User: How does a small helical protein grip a surface where greasy strand residues lie among charged side chains and polar loops? That is the problem posed by this bacterial YlxP-like protein, and the starting point is a 66-residue minibinder.

Target: MPVGLIEITMRLFGVKSLKEKRSLVRPILAKLRHDFNCAVIESDAQDSHDVFVLSAVTINTSSIEMGITLDNIFKTVEHESSLPCDVTRREIFS

Starting binder: DEDEDEDEDEDEDEDGEALAKARIRRFAAEAKEIVKRIAGKKDYERIMRILAPLFESIAERMLKKA

Backbone model:
Amino acid sequence: MPVGLIEITMRLFGVKSLKEKRSLVRPILAKLRHDFNCAVIESDAQDSHDVFVLSAVTINTSSIEMGITLDNIFKTVEHESSLPCDVTRREIFS
Amino acid sequence: DEDEDEDEDEDEDEDGEALAKARIRRFAAEAKEIVKRIAGKKDYERIMRILAPLFESIAERMLKKA
């Protein structure tokens, strides 16, 4: 039963405050928790309004399905934010 | 009269170490609940052994910056 970790780094163009950052990213985290049954956290850059870094952990029954799930997590974040996102860490532990 | 309107600034002080620890605890609790829901008891221990270093790595990063 594999464990998946994905870290996504988002550049927050046009965001001028931490309050504005929170309003943008809170709905994204909630959607990930709901749609993917995953644990998510802002795992770095908490004091920056220029960057948002999230980490998501999920569990699956196969490594192939885990790869698809992590890819779909990234696509969901990218779609919901409409901001530049990069995968900065991606690991599947079996 | 106007001196009492900046209570919102206290959130920035709580964004430090205490808030980071609370967020890490919540994250670990969320992951634990997912594992309990999906895995049997035997797989739970194995999966938590994998997750523990991940939680620690994330916590170290967050607490050093808090």

Expert: It has to cover the greasy parts while finding partners for the polar groups it buries. Every structure here is computed, and every verdict on binding comes from those models rather than from measurement. Each candidate carries replacements in the binder and is compared with the reference, the best design so far.

User: What does Ile47Val + Leu54Tyr do?

Expert: It gives a far poorer predicted binder. In the second helix, Ile47 rests against the target's Met1, Val3 and Ile59, and Leu54 against its Leu5 and Phe93. Shortening one and adding a bulky polar ring at the other may spoil this greasy fit, but the candidate has no reliable pose, and neither replacement can be singled out.

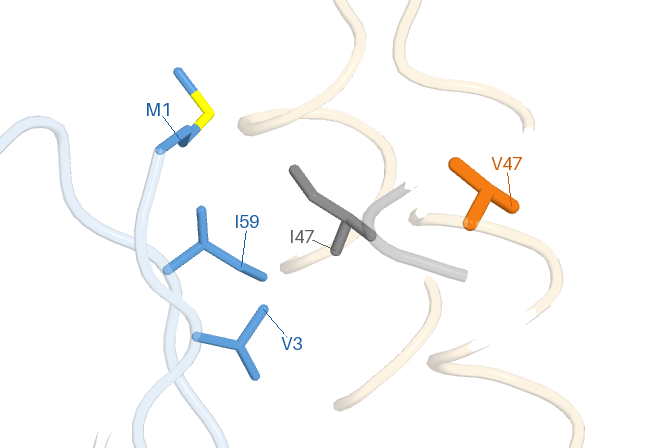
Ile47Val overlaid on the earlier pose near target Met1, Val3 and Ile59, with the old side chain gray, the new one orange and target residues blue. Each close-up shows one of several predicted models, with close polar atoms joined by dashes; a bond that most other predictions lack is treated as absent in the text.

User: And Arg61Phe?

Expert: The predicted binder is much poorer. Arg61, late in the second helix, forms a salt bridge with the target's Glu7 and lies against its Asp44. Phenylalanine offers those acids no positive charge, which may be why no dependable pose emerges.

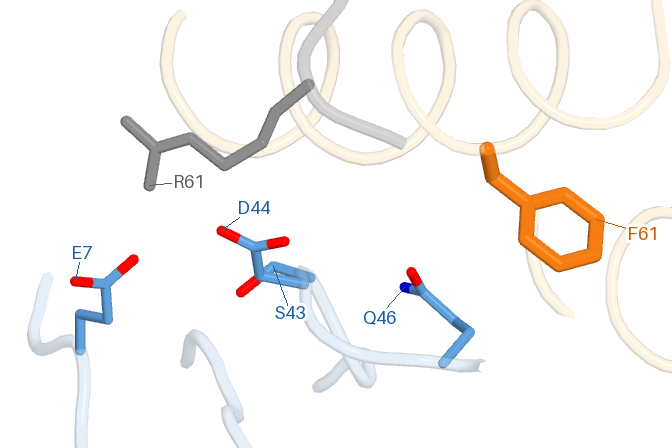
Arg61Phe overlaid on the earlier pose, beside target Glu7 and Asp44.

User: How does Ile34Ala fare?

Expert: This is a better predicted binder, and it becomes the reference. Ile34, in the first helix, touches the target's Asn37, Cys38, Ala39 and Ile59. Alanine keeps only Asn37 and Cys38, but its backbone now hydrogen bonds to Asn37. A smaller side chain plausibly lets the helix settle closer.

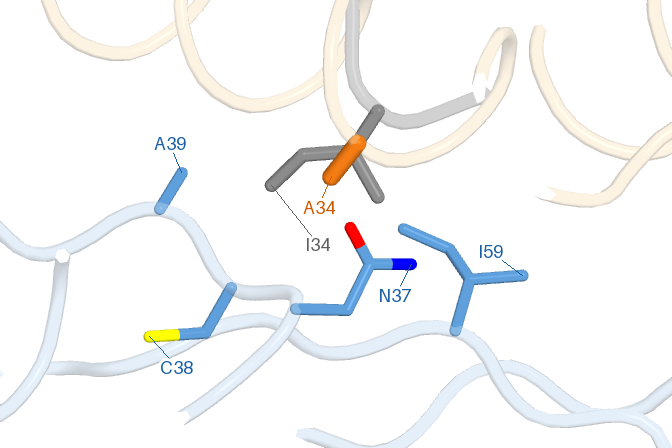
Ile34Ala with target Asn37, Cys38, Ala39 and Ile59.

User: What about Leu51Ala + Ile58Met?

Expert: The pair makes a far poorer predicted binder. Along the second helix, Leu51 sits on the target's Val57, while Ile58 grazes its Ile41, Ser43 and Ser55. Alanine could leave a hollow and methionine is longer and floppier, but with no trustworthy pose, the cause stays open.

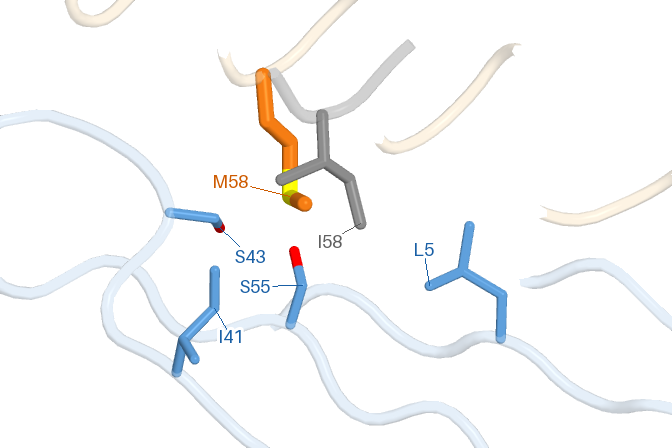
Ile58Met near target Leu5, Ile41, Ser43 and Ser55.

User: Glu30Gln + Ser57Gly?

Expert: That yields a poorer predicted binder. Glu30, in the first helix, forms a salt bridge with the target's Arg33 and a hydrogen bond to its Val40 backbone. Glutamine hydrogen bonds to both but lacks the charge. The binder's Ser57 only brushes target Arg89, and glycine, which tends to loosen helices, makes no lasting contact. Either could contribute.

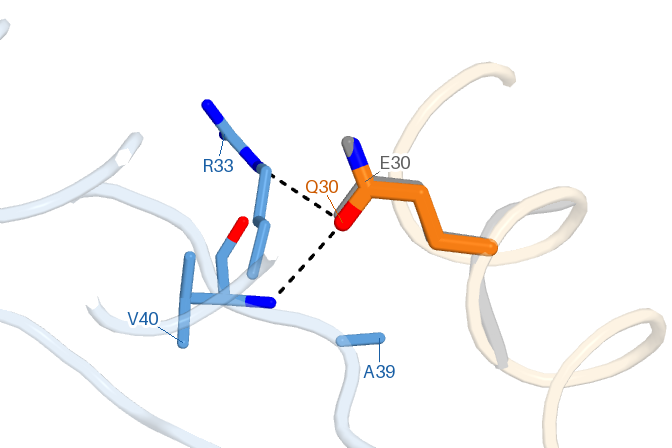
Glu30Gln with target Arg33, Ala39 and Val40.

User: What comes of Ile38Thr + Phe55Leu?

Expert: It is a comparable predicted binder, so the reference stays. At the end of the first helix, threonine keeps isoleucine's contacts with the target's Met1, Ile59 and Asn60 and adds a hydrogen bond to its Asn37. Neither residue at binder position 55 touches the target consistently. Both replacements may be neutral, or they may offset each other.

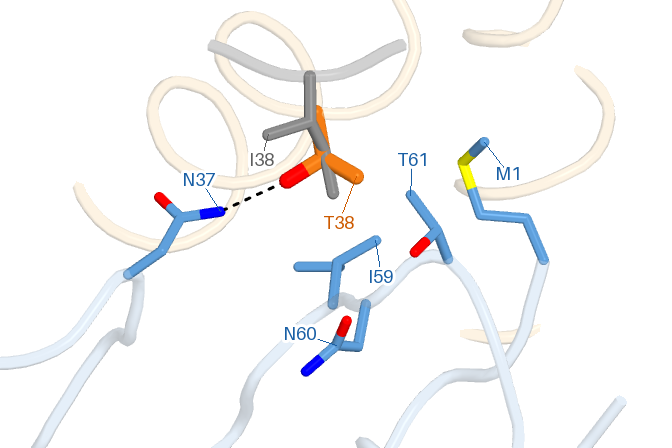
Ile38Thr among target Met1, Asn37, Ile59 and Asn60.

User: And Glu30Gln alone?

Expert: By itself it makes a poorer predicted binder. Glutamine still lies against the target's Arg33 and Ala39 and hydrogen bonds to its Val40 backbone. The salt bridge with Arg33 becomes a plain hydrogen bond, which suggests that the charge matters beyond the shape.

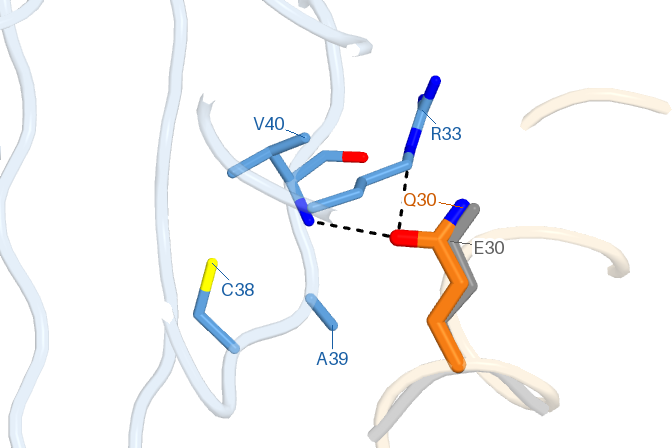
Glu30Gln beside target Arg33, Cys38, Ala39 and Val40.

User: What happens with Glu30Lys?

Expert: A far poorer predicted binder results, with no convincing pose. Lysine would put a positive charge where glutamate pairs with the target's Arg33. Repulsion would explain why reversing the charge costs more than removing it on this reference.

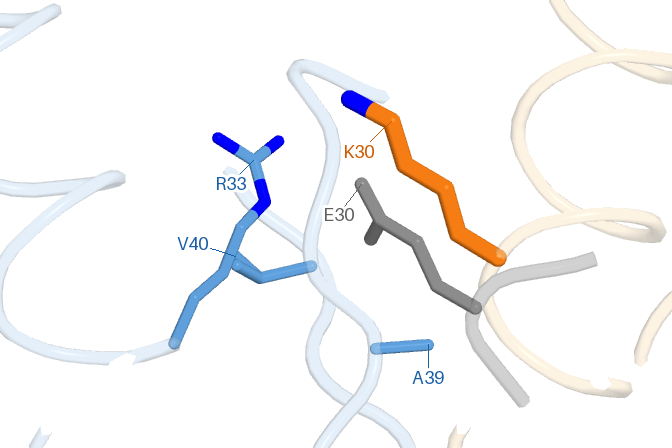
Glu30Lys near target Arg33, Ala39 and Val40.

User: How about Phe27Trp?

Expert: This candidate is a much poorer predicted binder. Phe27, in the first helix, covers the target's Ala39, Val40, Ile41 and Val57. Tryptophan keeps these, reaches target Ser55 and hydrogen bonds to the Ala39 backbone. However, the binder's Glu30 loses its packing on Arg33 and its bond to Val40. The larger ring seems to gain contacts at its neighbor's expense.

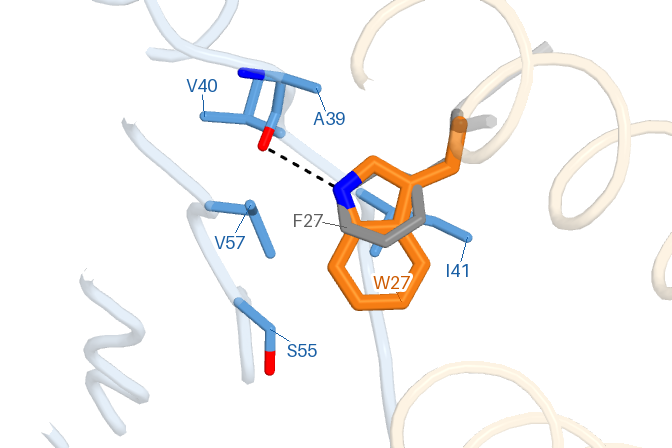
Phe27Trp against target Ala39, Val40, Ile41, Ser55 and Val57.

User: What does Met62Ala + Lys65Ser give?

Expert: It gives a better predicted binder, which takes over as the reference. Near the end of the second helix, Met62 lies on the target's Ile41 and Ser43, and Lys65 has no stable contact. Ala62 gives up Ile41 but hydrogen bonds through its backbone to Ser43 and Gln46. Ser65 nestles against target Asp44 and Ala45 and hydrogen bonds to the backbone from Ala45 to Asp47. Smaller residues appear to let the helix approach this loop, though the credit cannot be divided.

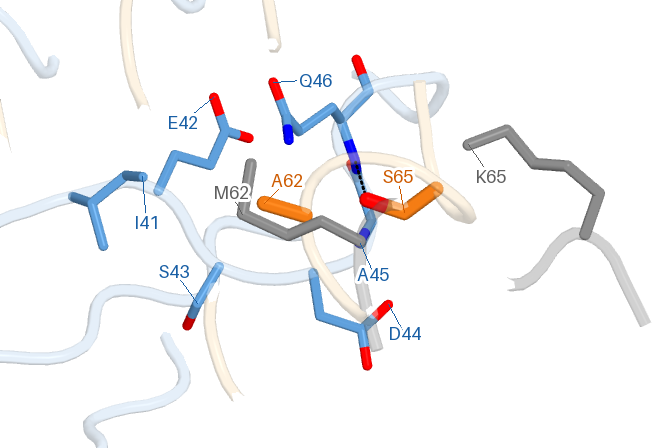
Met62Ala + Lys65Ser with target Ile41, Ser43, Asp44, Ala45 and Gln46.

User: And Ile58His?

Expert: The predicted binder is far poorer, and its placement is uncertain. In this reference, Ile58 packs against the target's Ser55. A flat, polar histidine ring may fit badly where a compact, branched side chain sits.

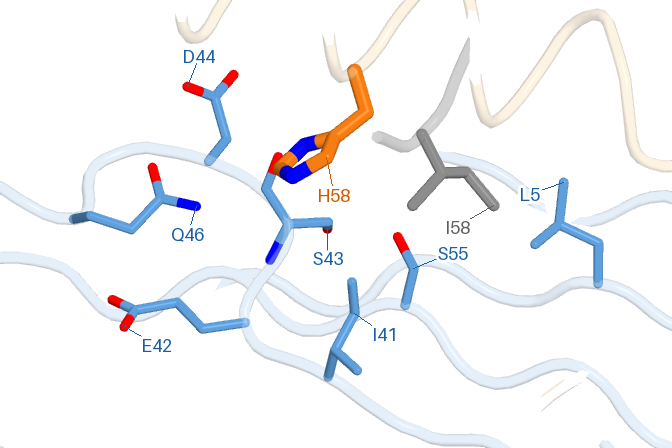
Ile58His near target Leu5, Ile41, Ser43 and Ser55.

User: What does Glu30Gln do on this reference?

Expert: It produces a poorer predicted binder. Glutamine hydrogen bonds to the target's Arg33, but the salt bridge goes, and this time so does the bond to its Val40 backbone. The new loop contacts evidently do not make the acid dispensable.

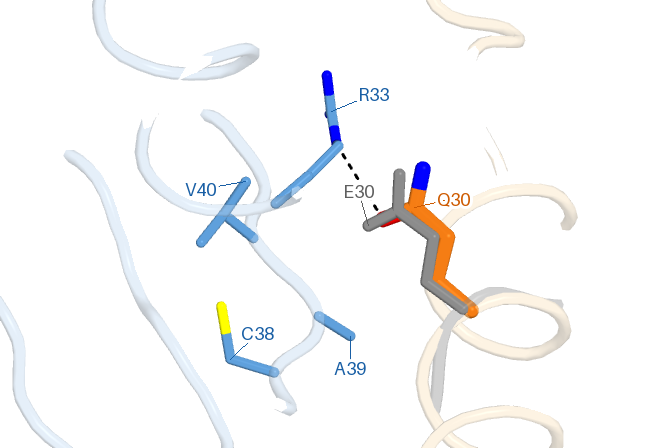
Glu30Gln with target Arg33, Cys38, Ala39 and Val40.

User: Asp11Asn?

Expert: As a predicted binder it is about equal, and it is not carried forward. Asp11 lies in the binder's acidic leading loop and just skims the target's Lys19, while asparagine skims its Arg22. Such a glancing contact probably contributes little, charged or not.

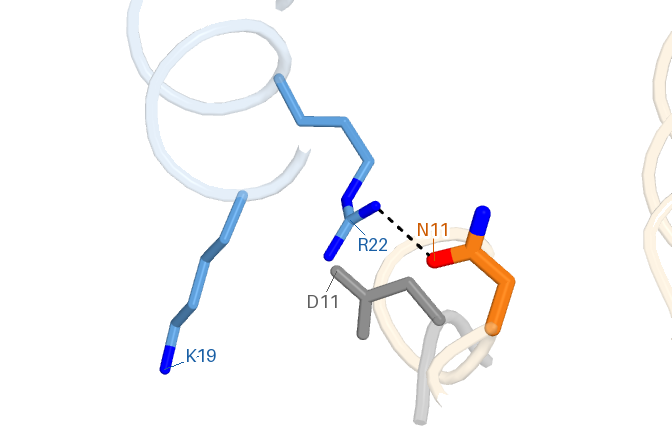
Asp11Asn near target Lys19 and Arg22.

User: How does Arg61Trp turn out?

Expert: It is a far poorer predicted binder, without a credible pose. Here Arg61 forms salt bridges with both Glu7 and Asp44 of the target. Tryptophan, like phenylalanine, is bulky and uncharged, so both results fit an acidic patch that prefers a flexible, positive partner.

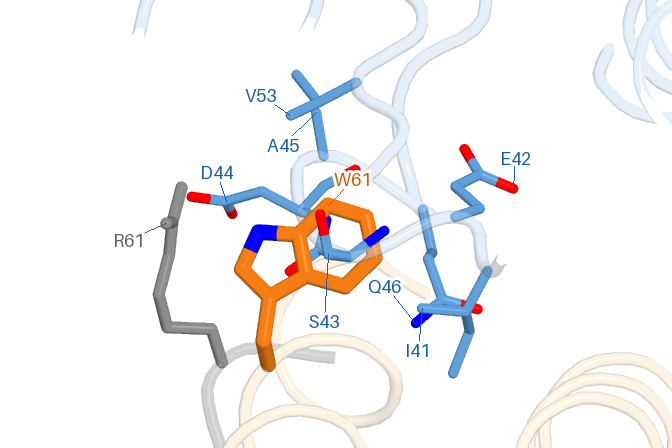
Arg61Trp overlaid on the earlier pose, near target Ser43, Asp44 and Gln46.

User: What about Arg23Ile + Phe27Val?

Expert: Together they give a much poorer predicted binder. Arg23, in the first helix, sits near the like charge of target Arg22, but it also packs on Ile41, pairs with Glu42 and hydrogen bonds to Gln46. Isoleucine cannot make those polar links, and valine would cover less of the strands than Phe27. No reliable pose emerges, and either loss could be responsible.

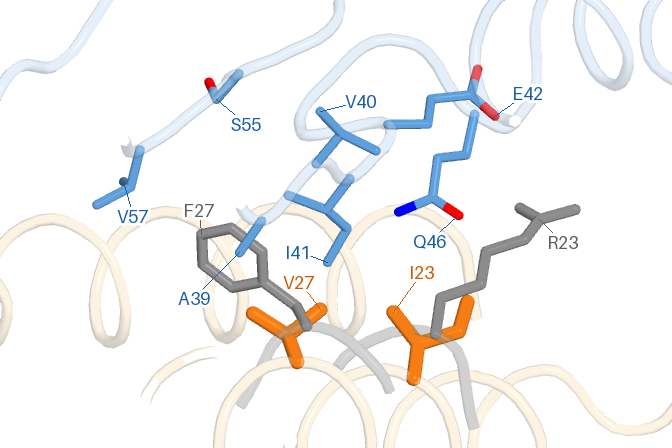
Arg23Ile + Phe27Val overlaid on the earlier pose, near target Ala39, Ile41, Glu42, Gln46 and Val57.

User: And Phe27Thr?

Expert: The result is a far poorer predicted binder, docked differently. Threonine meets the target's Ser43 and Gln46 instead of the greasy patch from Ala39 to Ile41 and Val57. Taken with tryptophan, this suggests that phenylalanine has the size and hydrophobicity to hold the helix in place without crowding it.

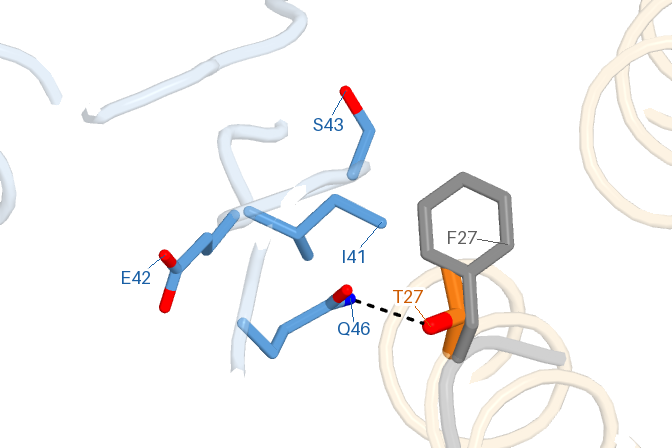
Phe27Thr with the old binder laid onto the new pose, near target Ile41, Glu42, Ser43 and Gln46.

User: What does Arg37Leu do?

Expert: It makes a much poorer predicted binder. Arg37, late in the first helix, lies along the target's Asn37 and hydrogen bonds to it. Leucine is shorter, has no side-chain donor and hardly reaches it. Losing that link may be the cause, although the distant binder Ser65 also shifts its contacts.

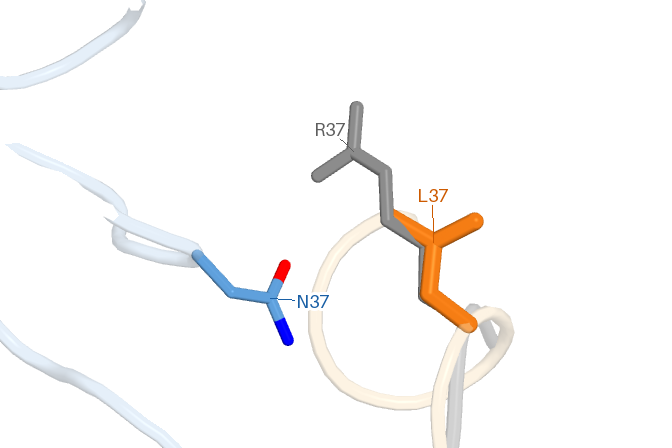
Arg37Leu beside target Asn37.

User: What about Phe55Leu alone?

Expert: This is a better predicted binder and the new reference. Phe55, in the second helix, has no consistent target contact. Leucine lightly touches the target's Val57, and the binder's Leu51 now packs on that valine too. Removing the ring may help the helix settle, though the contacts explain this only partly. The earlier tie included Ile38Thr and used a different reference, so the benefit may depend on context.

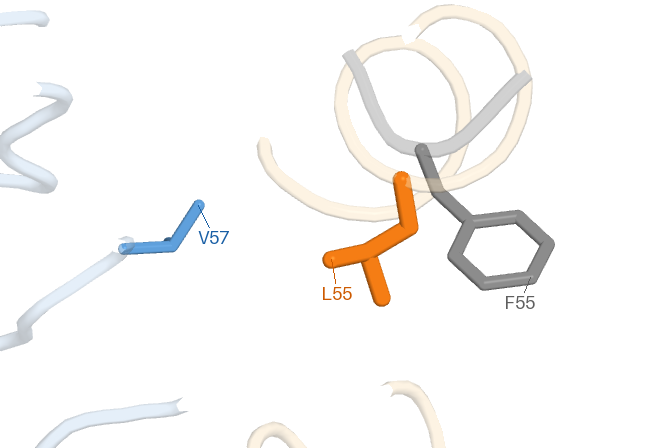
Phe55Leu near target Val57.

User: And Glu30Gln on this reference?

Expert: Here it is a far poorer predicted binder. Glutamine keeps hydrogen bonds to the target's Arg33 and Val40 backbone but loses the salt bridge. Other first-helix contacts also slip: binder Arg23 no longer bonds to target Gln46, Arg26 stops packing on Arg33, and Arg37 stops packing on Asn37. The charge pair may help seat the whole helix.

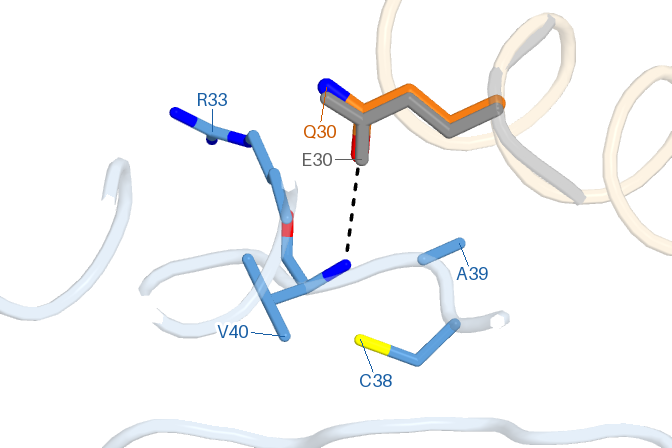
Glu30Gln against target Arg33, Cys38, Ala39 and Val40.

User: Which design comes out best overall?

Expert: The one carrying Ile34Ala + Phe55Leu + Met62Ala + Lys65Ser. It is a far better predicted binder than the start, with a confidently modelled interface.

Final binder: DEDEDEDEDEDEDEDGEALAKARIRRFAAEAKEAVKRIAGKKDYERIMRILAPLLESIAERALKSA

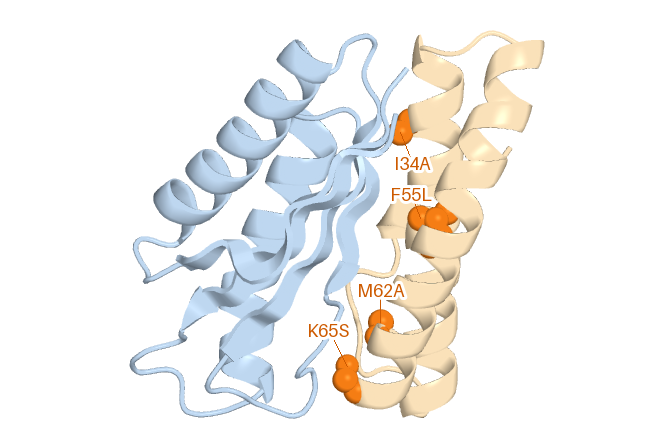
The whole final complex, with the target pale blue, the binder pale orange and side chains that differ from the start as orange spheres.

User: So what does this target want from a binder?

Expert: The predictions favor a hydrophobic center with matched polar partners around it. Binder position 27 suits phenylalanine, over the target's Ala39, Val40, Ile41 and Val57. Ile47, Leu51, Leu54 and Ile58 continue the greasy face, although the evidence for the first three comes from paired replacements. Leucine is preferred to phenylalanine at 55, at least in the final setting.

Around that center, the models favor glutamate at 30 facing target Arg33, arginine at 61 facing Glu7 and Asp44, and arginine at 37 bonding to Asn37. They favor small residues where the helices meet target loops: alanine at 34 and, as a pair, alanine at 62 with serine at 65, where the binder's backbone can join the hydrogen bonding.

They argue against neutralizing or reversing the charge at 30, aromatic rings at 61, histidine at 58, leucine at 37, and either a larger ring or a small polar residue at 27.